The target is an ArsR family transcriptional regulator from Sphingomonadales, or possibly one domain of it: MQGEQVWAVDALQALGHETRLTVFRMLVKAGPDGMMAGEIAQGCGVPPSTMSHHLANLERAGLATSERESRVIRYRADYAGMRSLLGFLMEDCCQGDPRLCADFSEITACKP

The starting design is a 64-residue minibinder: SKQEAEDDAFVTRMHDQMVKGKEPPSREDTMRFVRIHRRSPRLLMKAVRMILGDAAPILLKKVF

Predicted starting complex, target first:
């Protein structure tokens, strides 16, 4: 298994948990401001120590970043990490089938 | 086709495990998921929407 494939598998396994997937979706919807770790734990209804483990897992997998702000830690979705994951999954598509690039544009065209 | 139906069924089970499960899928299943989506752009976009829900368009606009 090549290094990018190993990392992609690890990233998908990090997302493959109901709590971590919920957290990742919350961070994406929060946008560039992200969320404080305490807000995330409260929103998911899990103890802070449990949430800290999940956030560390996501960060280790390249799906979240953290920043210390005085006495709190703020997490954000790692869009560079997700770009790498999706780019890896699309690599054969983009190289061999231009229609896949067009389908991608349709999905991002922001329909209600 | 029979292969497309089998791939669709697997992706559906995988999505349910990822969204509702308390343990990650096996590495073998995860590698199969990767193989299926690298060869099927239709299934990849379906998986992105199924896994990310209403976050999917937000994420896709940010990363692409």
């Amino acid at each position: 298994m090549q290094g990018e494939q190993v990392w992609a598998v690890d990233a998908l396994q990090a997302l493959g948990h109901e709590t971590r997937l919920t957290v990742f979706r919350m961070l994406v919807k929060a946008g560039p401001d992200g969320m404080m770790a305490g807000e995330i734990a409260q929103g998911c209804g899990v103890p802070p120590s449990t949430m800290s483990h999940h956030l560390a897992n996501l960060e280790r997998a390249g799906l979240a970043t953290s920043e210390r702000e005085s006495r709190v830690i703020r997490y954000r979705a790692d869009y560079a990490g997700m770009r790498s994951l999706l780019g890896f999954l699309m690599e054969d598509c983009c190289q061999g089938d231009p229609r896949l690039c067009a389908d991608f544009s349709e999905i991002t065209a922001c329909k209600p | 086709s029979k292969q497309e139906a089998e791939d669709d069924a697997f992706v559906t089970r995988m999505h349910d495990q990822m969204v509702k499960g308390k343990e990650p899928p096996s590495r073998e299943d995860t590698m199969r998921f990767v193989r299926i989506h690298r060869r099927s752009p239709r299934l990849l976009m379906k998986a992105v929407r199924m896994i990310l829900g209403d976050a999917a368009p937000i994420l896709l606009k940010k990363v692409f």

The site is largely helical. The binder's first two helices and their connecting loop lie along the target from Val9 to Leu21, with helix 2 also reaching Phe88 and Leu89. Helices 3 and 4 meet target residues including Phe24, Arg25, Val28, Tyr79, Phe104 and Ile107.

All structures and binding effects here are computed, and only experiments could confirm them. Each round mutates the working design, the best so far, and is judged against it.

## Round 1: Position 55

The first mutation puts isoleucine in place of Ala55, which sits in helix 4 against the target's Arg25 and Val28. The design ranks lower, so alanine stays. Isoleucine also reaches target Lys29, but binder residues 19, 51 and 52 lose contacts with target Leu21 or Phe24. The extra bulk probably pushes the surfaces apart.

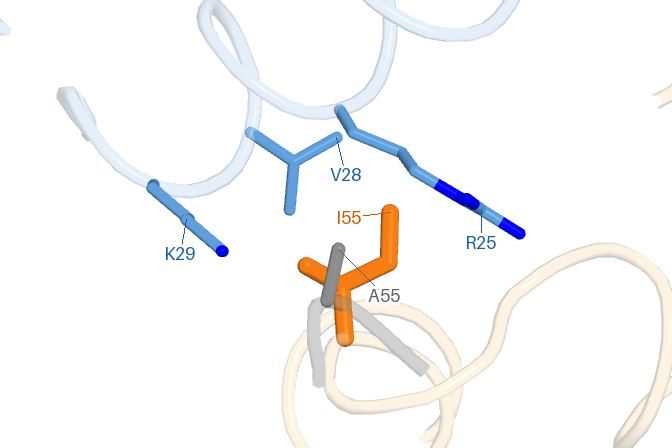
Isoleucine in place of Ala55 near Arg25, Val28 and Lys29, with the old side chain gray, the new one orange and target residues blue. Only one of the repeated predictions is pictured each time, with dashes for its possible hydrogen bonds; the discussion ignores those that don't recur across predictions.

## Round 2: Position 61

Lys61, in helix 4, rests against the target's Thr108. Threonine in its place is predicted to be harmless but no better, and is not kept. The shorter side chain only grazes Thr108, suggesting that this contact contributes little.

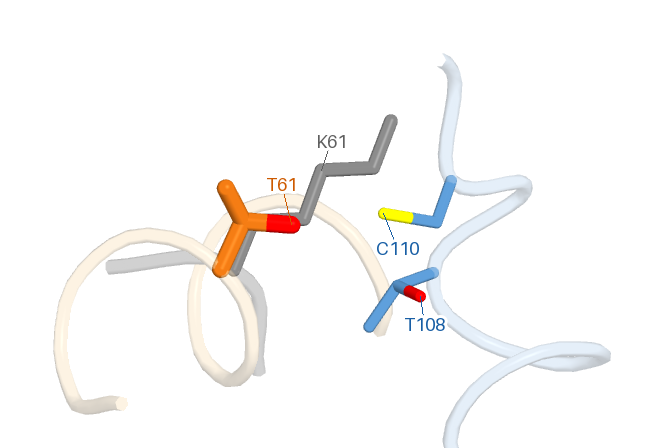
Threonine in place of Lys61, with target Thr108 and Cys110.

## Round 3: Position 59

Methionine goes in place of Leu59, a helix 4 residue nestled among the target's Phe24, Val28, Tyr79 and Met82. The rank hardly moves, and leucine remains. Methionine touches the same residues, so this hydrophobic patch seems to accept either similarly sized side chain.

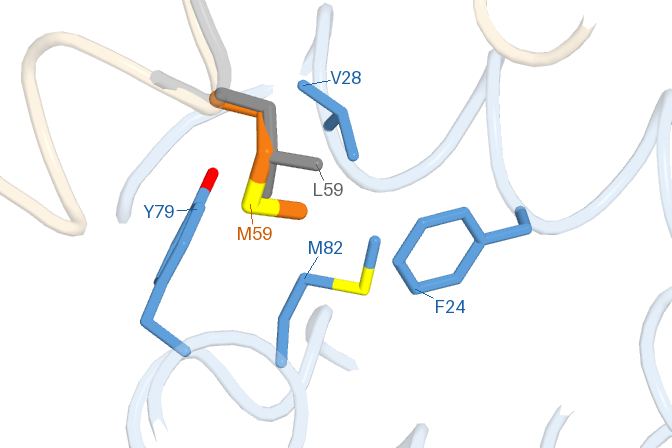
Methionine in place of Leu59, with target Phe24, Val28, Tyr79 and Met82.

## Round 4: Position 50

Next comes leucine in place of Met50, in helix 3, whose backbone hydrogen-bonds to the target's Arg25. The design ranks about the same, and methionine stays. Leucine has only faint contact with Arg25, so that bond appears dispensable here.

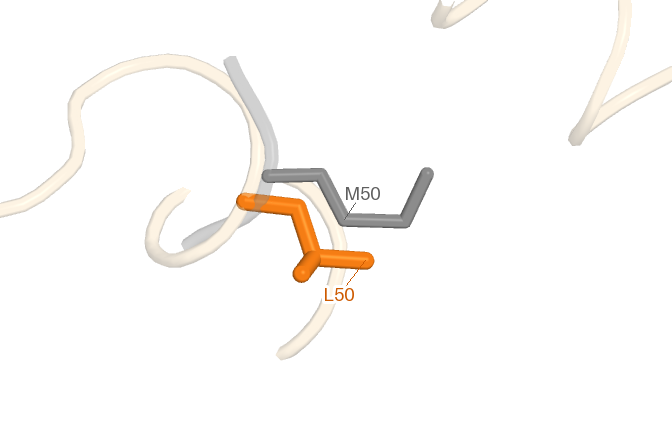
Leucine in place of Met50, with no target residue close enough to draw.

## Round 5: Position 64

The binder ends in Phe64, which lies against the target's Leu86, Met90 and Phe104. Tyrosine in its place leaves predicted binding about level and is not adopted. The ring keeps target Phe104 but trades its other partners for Arg83, Pro98 and Arg99, perhaps because the hydroxyl favors more polar surroundings.

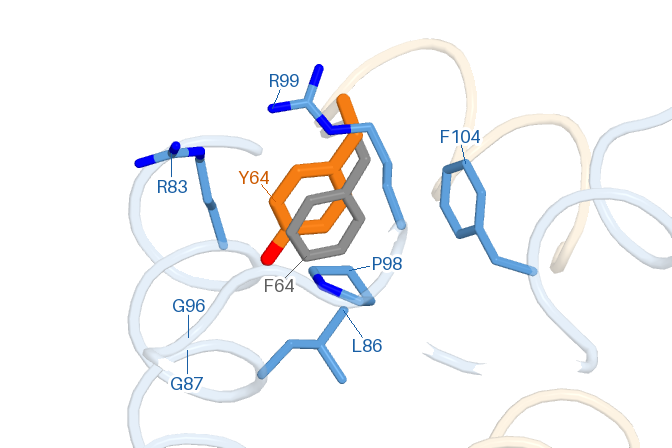
Tyrosine in place of Phe64, with target Arg83, Leu86, Pro98, Arg99 and Phe104.

## Round 6: Position 34

This round tries isoleucine in place of Val34, a helix 2 residue touching the target's Phe88 and Leu89. The result is expected to be a stronger binder and becomes the working design. Isoleucine retains those contacts and adds target Ala8, Val9 and Leu12. Its extra carbon likely fills a hydrophobic gap between target helices.

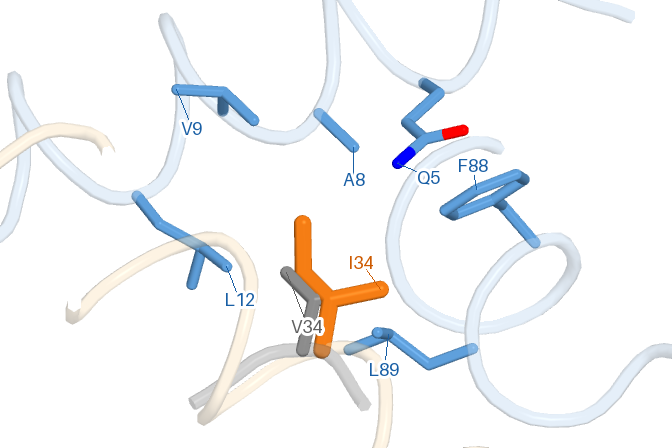
Isoleucine in place of Val34, with target Ala8, Val9, Leu12, Phe88 and Leu89.

## Round 7: Positions 34 and 63

Two mutations come together: tyrosine in place of Ile34, in the pocket just described, and methionine in place of Val63, which contacts the target's Tyr79 and Arg83 from helix 4. The design ranks far lower, and both are dropped.

Tyrosine reaches target Gln5 but loses Val9, Leu12 and Phe88, while methionine exchanges target Tyr79 for Met82 and Leu86. The ring may be too large for its pocket, though either mutation could be responsible.

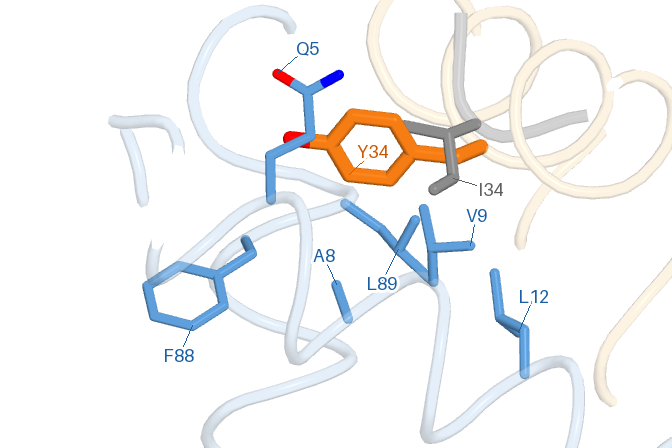
Tyrosine in place of Ile34, with target Gln5, Ala8, Val9, Leu12, Phe88 and Leu89.

## Round 8: Position 63

Now isoleucine alone goes in place of Val63, beside the target's Tyr79 and Arg83. It is predicted to be harmless, with no gain, so valine stays. Both contacts and a backbone hydrogen bond to Arg83 persist, and the added carbon finds no new partner.

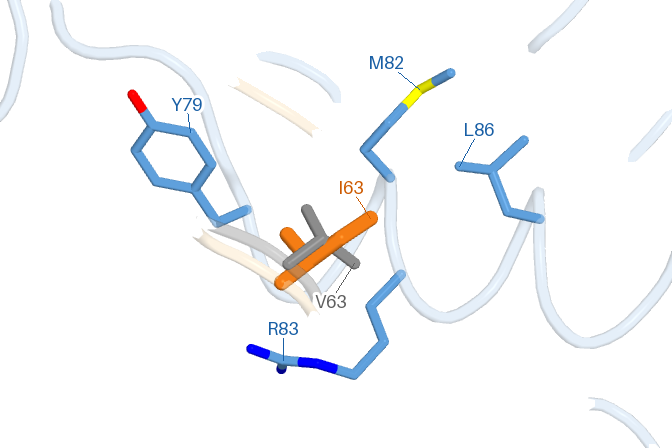
Isoleucine in place of Val63, with target Tyr79, Met82, Arg83 and Leu86.

## Round 9: Position 42

Arg42, in helix 3, only brushes the target's Asp103. With lysine in its place the design ranks higher, and the mutation is carried forward. Lysine is just as loosely associated with Asp103, so the contacts do not explain the gain.

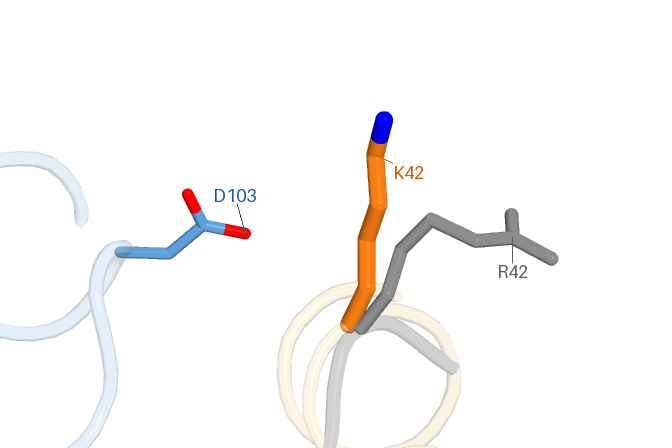
Lysine in place of Arg42, with target Asp103.

## Round 10: Position 42

Tyrosine is then tried in place of Lys42, which has only that faint contact with target Asp103. The rank is essentially unchanged, and lysine stays. Tyrosine grazes target Ile107 instead. Since a neutral ring does as well as lysine, positive charge seems unnecessary here.

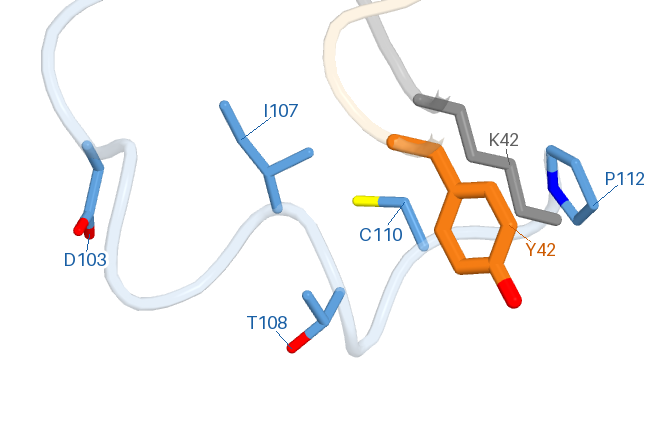
Tyrosine in place of Lys42, with target Asp103 and Ile107.

## Round 11: Position 24

The mutation is leucine in place of Pro24, which leans on the target's Gln13 from the loop between helices 1 and 2. It is predicted to be very harmful and is discarded. Leucine merely skims target Gln13, Gly16 and Arg20, and the binder's Gly21 and Lys22 lose backbone hydrogen bonds to target Glu18 and His17. Proline's rigid ring probably holds the loop in shape for those bonds.

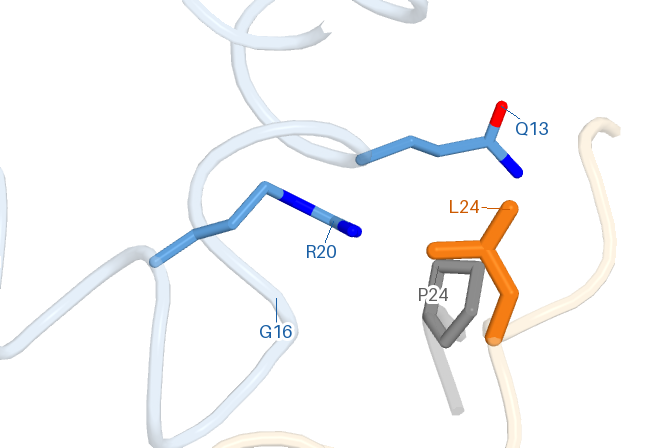
Leucine in place of Pro24, with target Gln13, Gly16 and Arg20.

## Round 12: Positions 20 and 27

Asparagine goes in place of Lys20, in helix 1, and aspartate in place of Arg27, in helix 2. Lys20 scarcely meets the target's Glu18, while Arg27 touches target Val9 and forms a salt bridge with Asp10. The pair ranks about level with the working design and is not kept.

Asparagine remains peripheral, and aspartate gives up arginine's contacts for a hydrogen bond to target Gln13. Either the salt bridge matters little or other changes offset its loss.

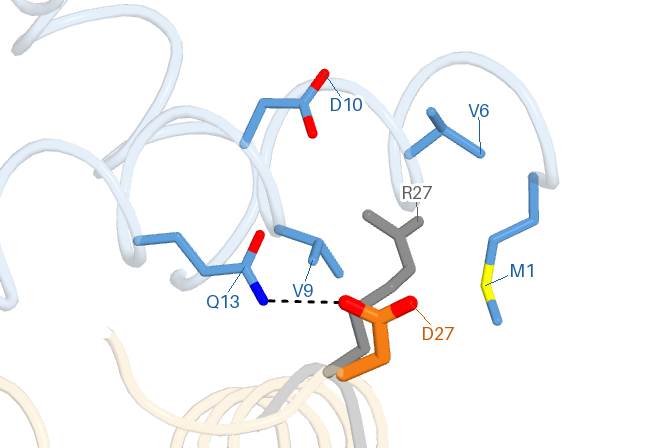
Aspartate in place of Arg27, with target Val9, Asp10 and Gln13.

## Round 13: Position 26

Ser26, just before helix 2, makes slight contact with the target's Gln13. Isoleucine in its place is expected to give a weaker binder, so serine remains. The contact is still slight and does not explain the drop. Serine often caps the start of a helix with its hydroxyl, and that support may be lost.

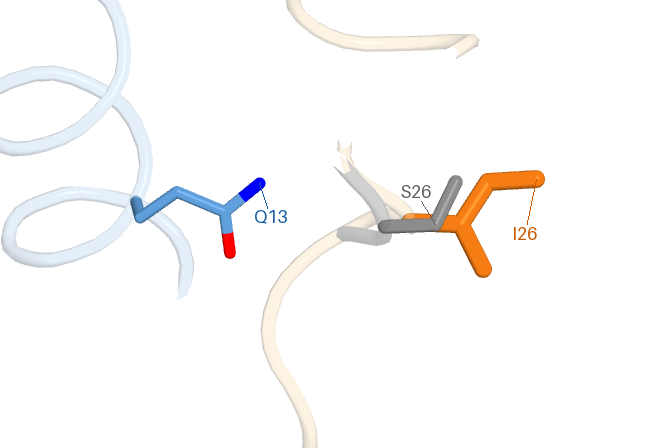
Isoleucine in place of Ser26, with target Gln13.

## Round 14: Position 53

Valine goes in place of Gly53, which links helices 3 and 4 and just grazes the target's Arg25. The design ranks lower, and glycine is retained. Valine engages Arg25 no more closely. The turn may need backbone angles that are easy for glycine but strained for a branched residue.

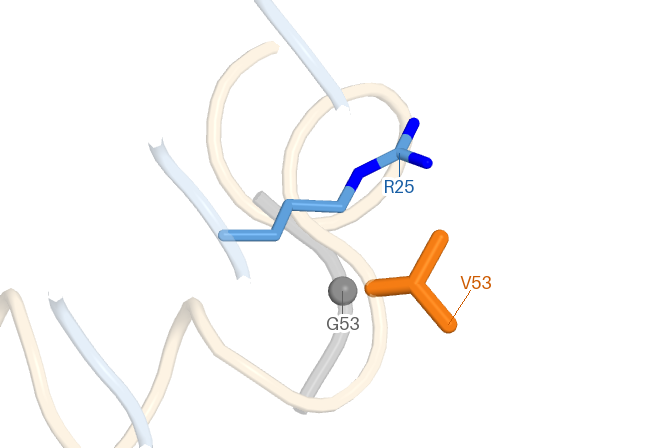
Valine in place of Gly53, with target Arg25.

## Round 15: Position 41

Pro41 begins helix 3, against the target's Cys93. Glutamate in its place is predicted to be harmful and is set aside. It nevertheless adds contacts with target Cys94 and Cys101 and a hydrogen bond to the backbone of Ala102. Losing proline's rigidity, or partly burying a charge, may cost more than these contacts return.

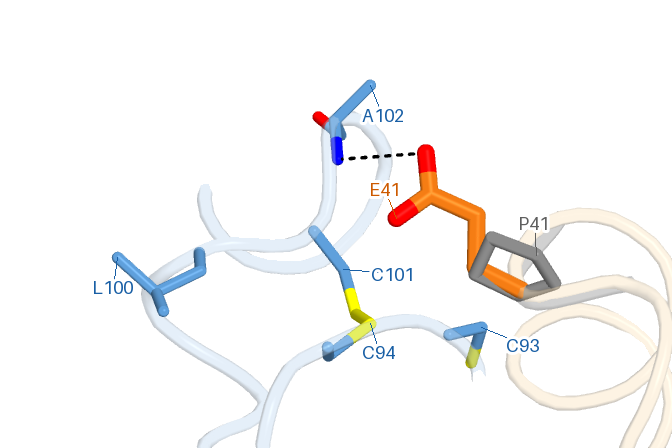
Glutamate in place of Pro41, with target Cys93, Cys94, Cys101 and Ala102.

## Round 16: Positions 19 and 31

This round pairs leucine in place of Val19, which touches the target's Leu21 from helix 1, with arginine in place of Met31, a helix 2 residue on the fringe of target Gln5 and Val9. The design ranks higher, and both mutations join the working design.

Each keeps its predecessor's contacts, while the binder's Arg27 and Leu52 gain hydrogen bonds to target Gln13 and Arg25, respectively. Leucine may fit Leu21 more snugly, and arginine may suit an exposed edge, but neither can be credited alone.

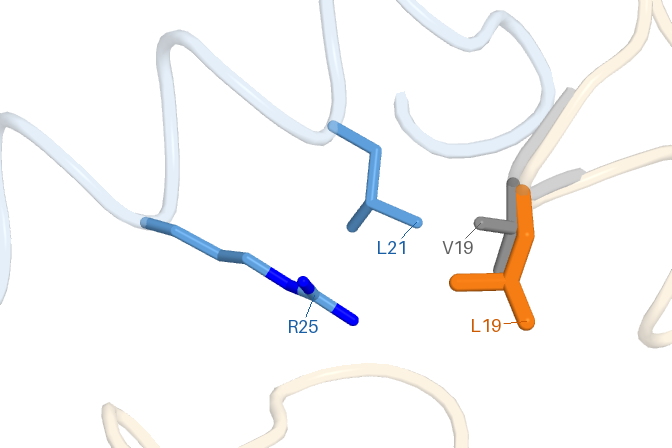
Leucine in place of Val19, with target Leu21 and Arg25.

## Round 17: Position 49

Leucine goes in place of Arg49, a helix 3 residue lying against the target's Ile107. A weaker binder is expected, and arginine stays. Leucine makes no lasting contact with the target. Although more hydrophobic, it is probably too short to reach Ile107 as arginine's long chain does.

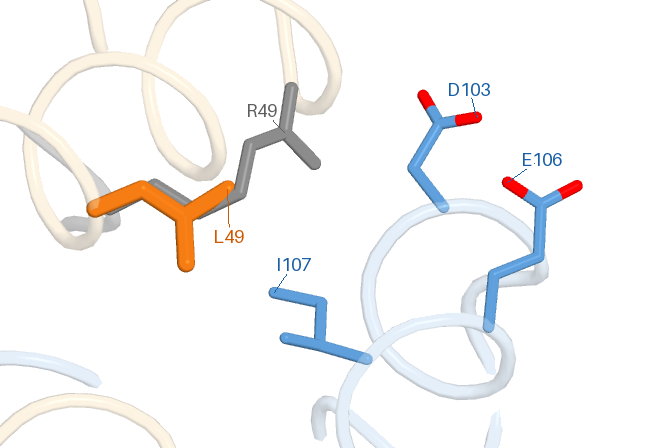
Leucine in place of Arg49, with target Asp103, Glu106 and Ile107.

## Round 18: Position 63

Isoleucine in place of Val63, which still touches the target's Tyr79 and Arg83, is tried in the updated working design. Again the rank holds about steady, and valine stays. Contacts and the backbone hydrogen bond are unchanged, suggesting that the two branched residues are interchangeable here.

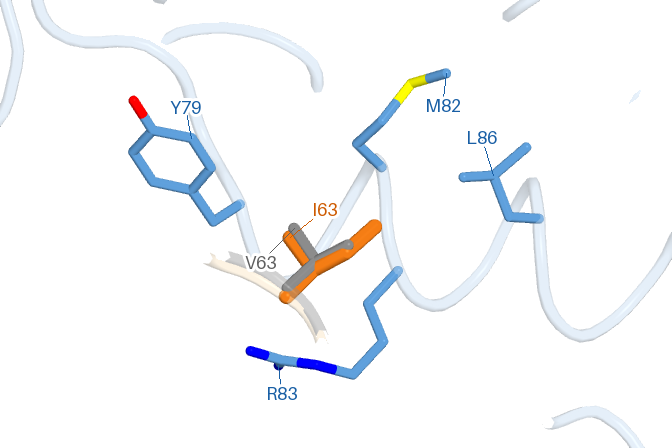
Isoleucine in place of Val63 in the updated design, with target Tyr79, Met82, Arg83 and Leu86.

## What the target wants

The best design, from round 16, carries Leu19, Arg31, Ile34 and Lys42 and ranks far higher than the start, with a confidently predicted interface: SKQEAEDDAFVTRMHDQMLKGKEPPSREDTRRFIRIHRRSPKLLMKAVRMILGDAAPILLKKVF

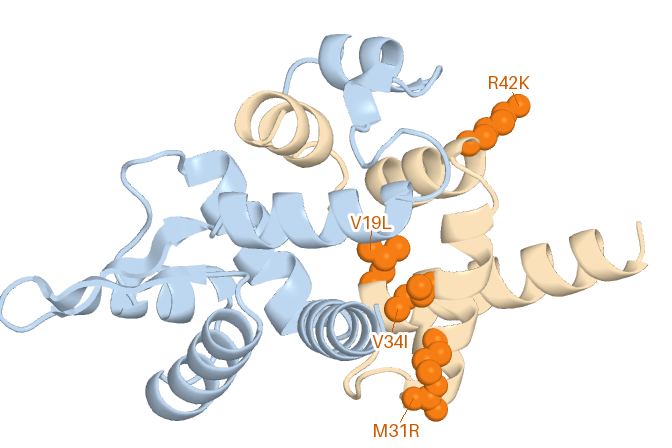
The final complex, with the target pale blue, the binder pale orange and side chains that differ from the start as orange spheres.

The predictions favor hydrophobic side chains sized to their sites. Isoleucine at binder position 34 spans the target's Ala8, Val9, Leu12, Phe88 and Leu89. Leucine or methionine at 59 covers target Val28 and Tyr79, and valine or isoleucine at 63 meets Tyr79 and Arg83. Position 55 does better with small alanine, and 49 with arginine's long reach. Lysine or tyrosine suits 42, while Leu19 and Arg31 are supported only as a pair.

Polar contacts complete the modelled interface. The binder's 21–25 loop hydrogen-bonds to target Gln13, His17 and Glu18, and the backbone at 50–52 to target Arg25. Binder Arg38 and Asp54, neither one tested, form salt bridges with target Glu91 and Asp92, and with Lys29, respectively.

The predictions also favor keeping the binder's Pro24 above all, along with Ser26, Pro41 and Gly53, which probably shape its loops and helix ends. They argue against bulk at 55, a shorter hydrophobic residue at 49, and tyrosine at 34 combined with methionine at 63. Extra contacts alone do not ensure better predicted binding, particularly when they disturb the fit nearby.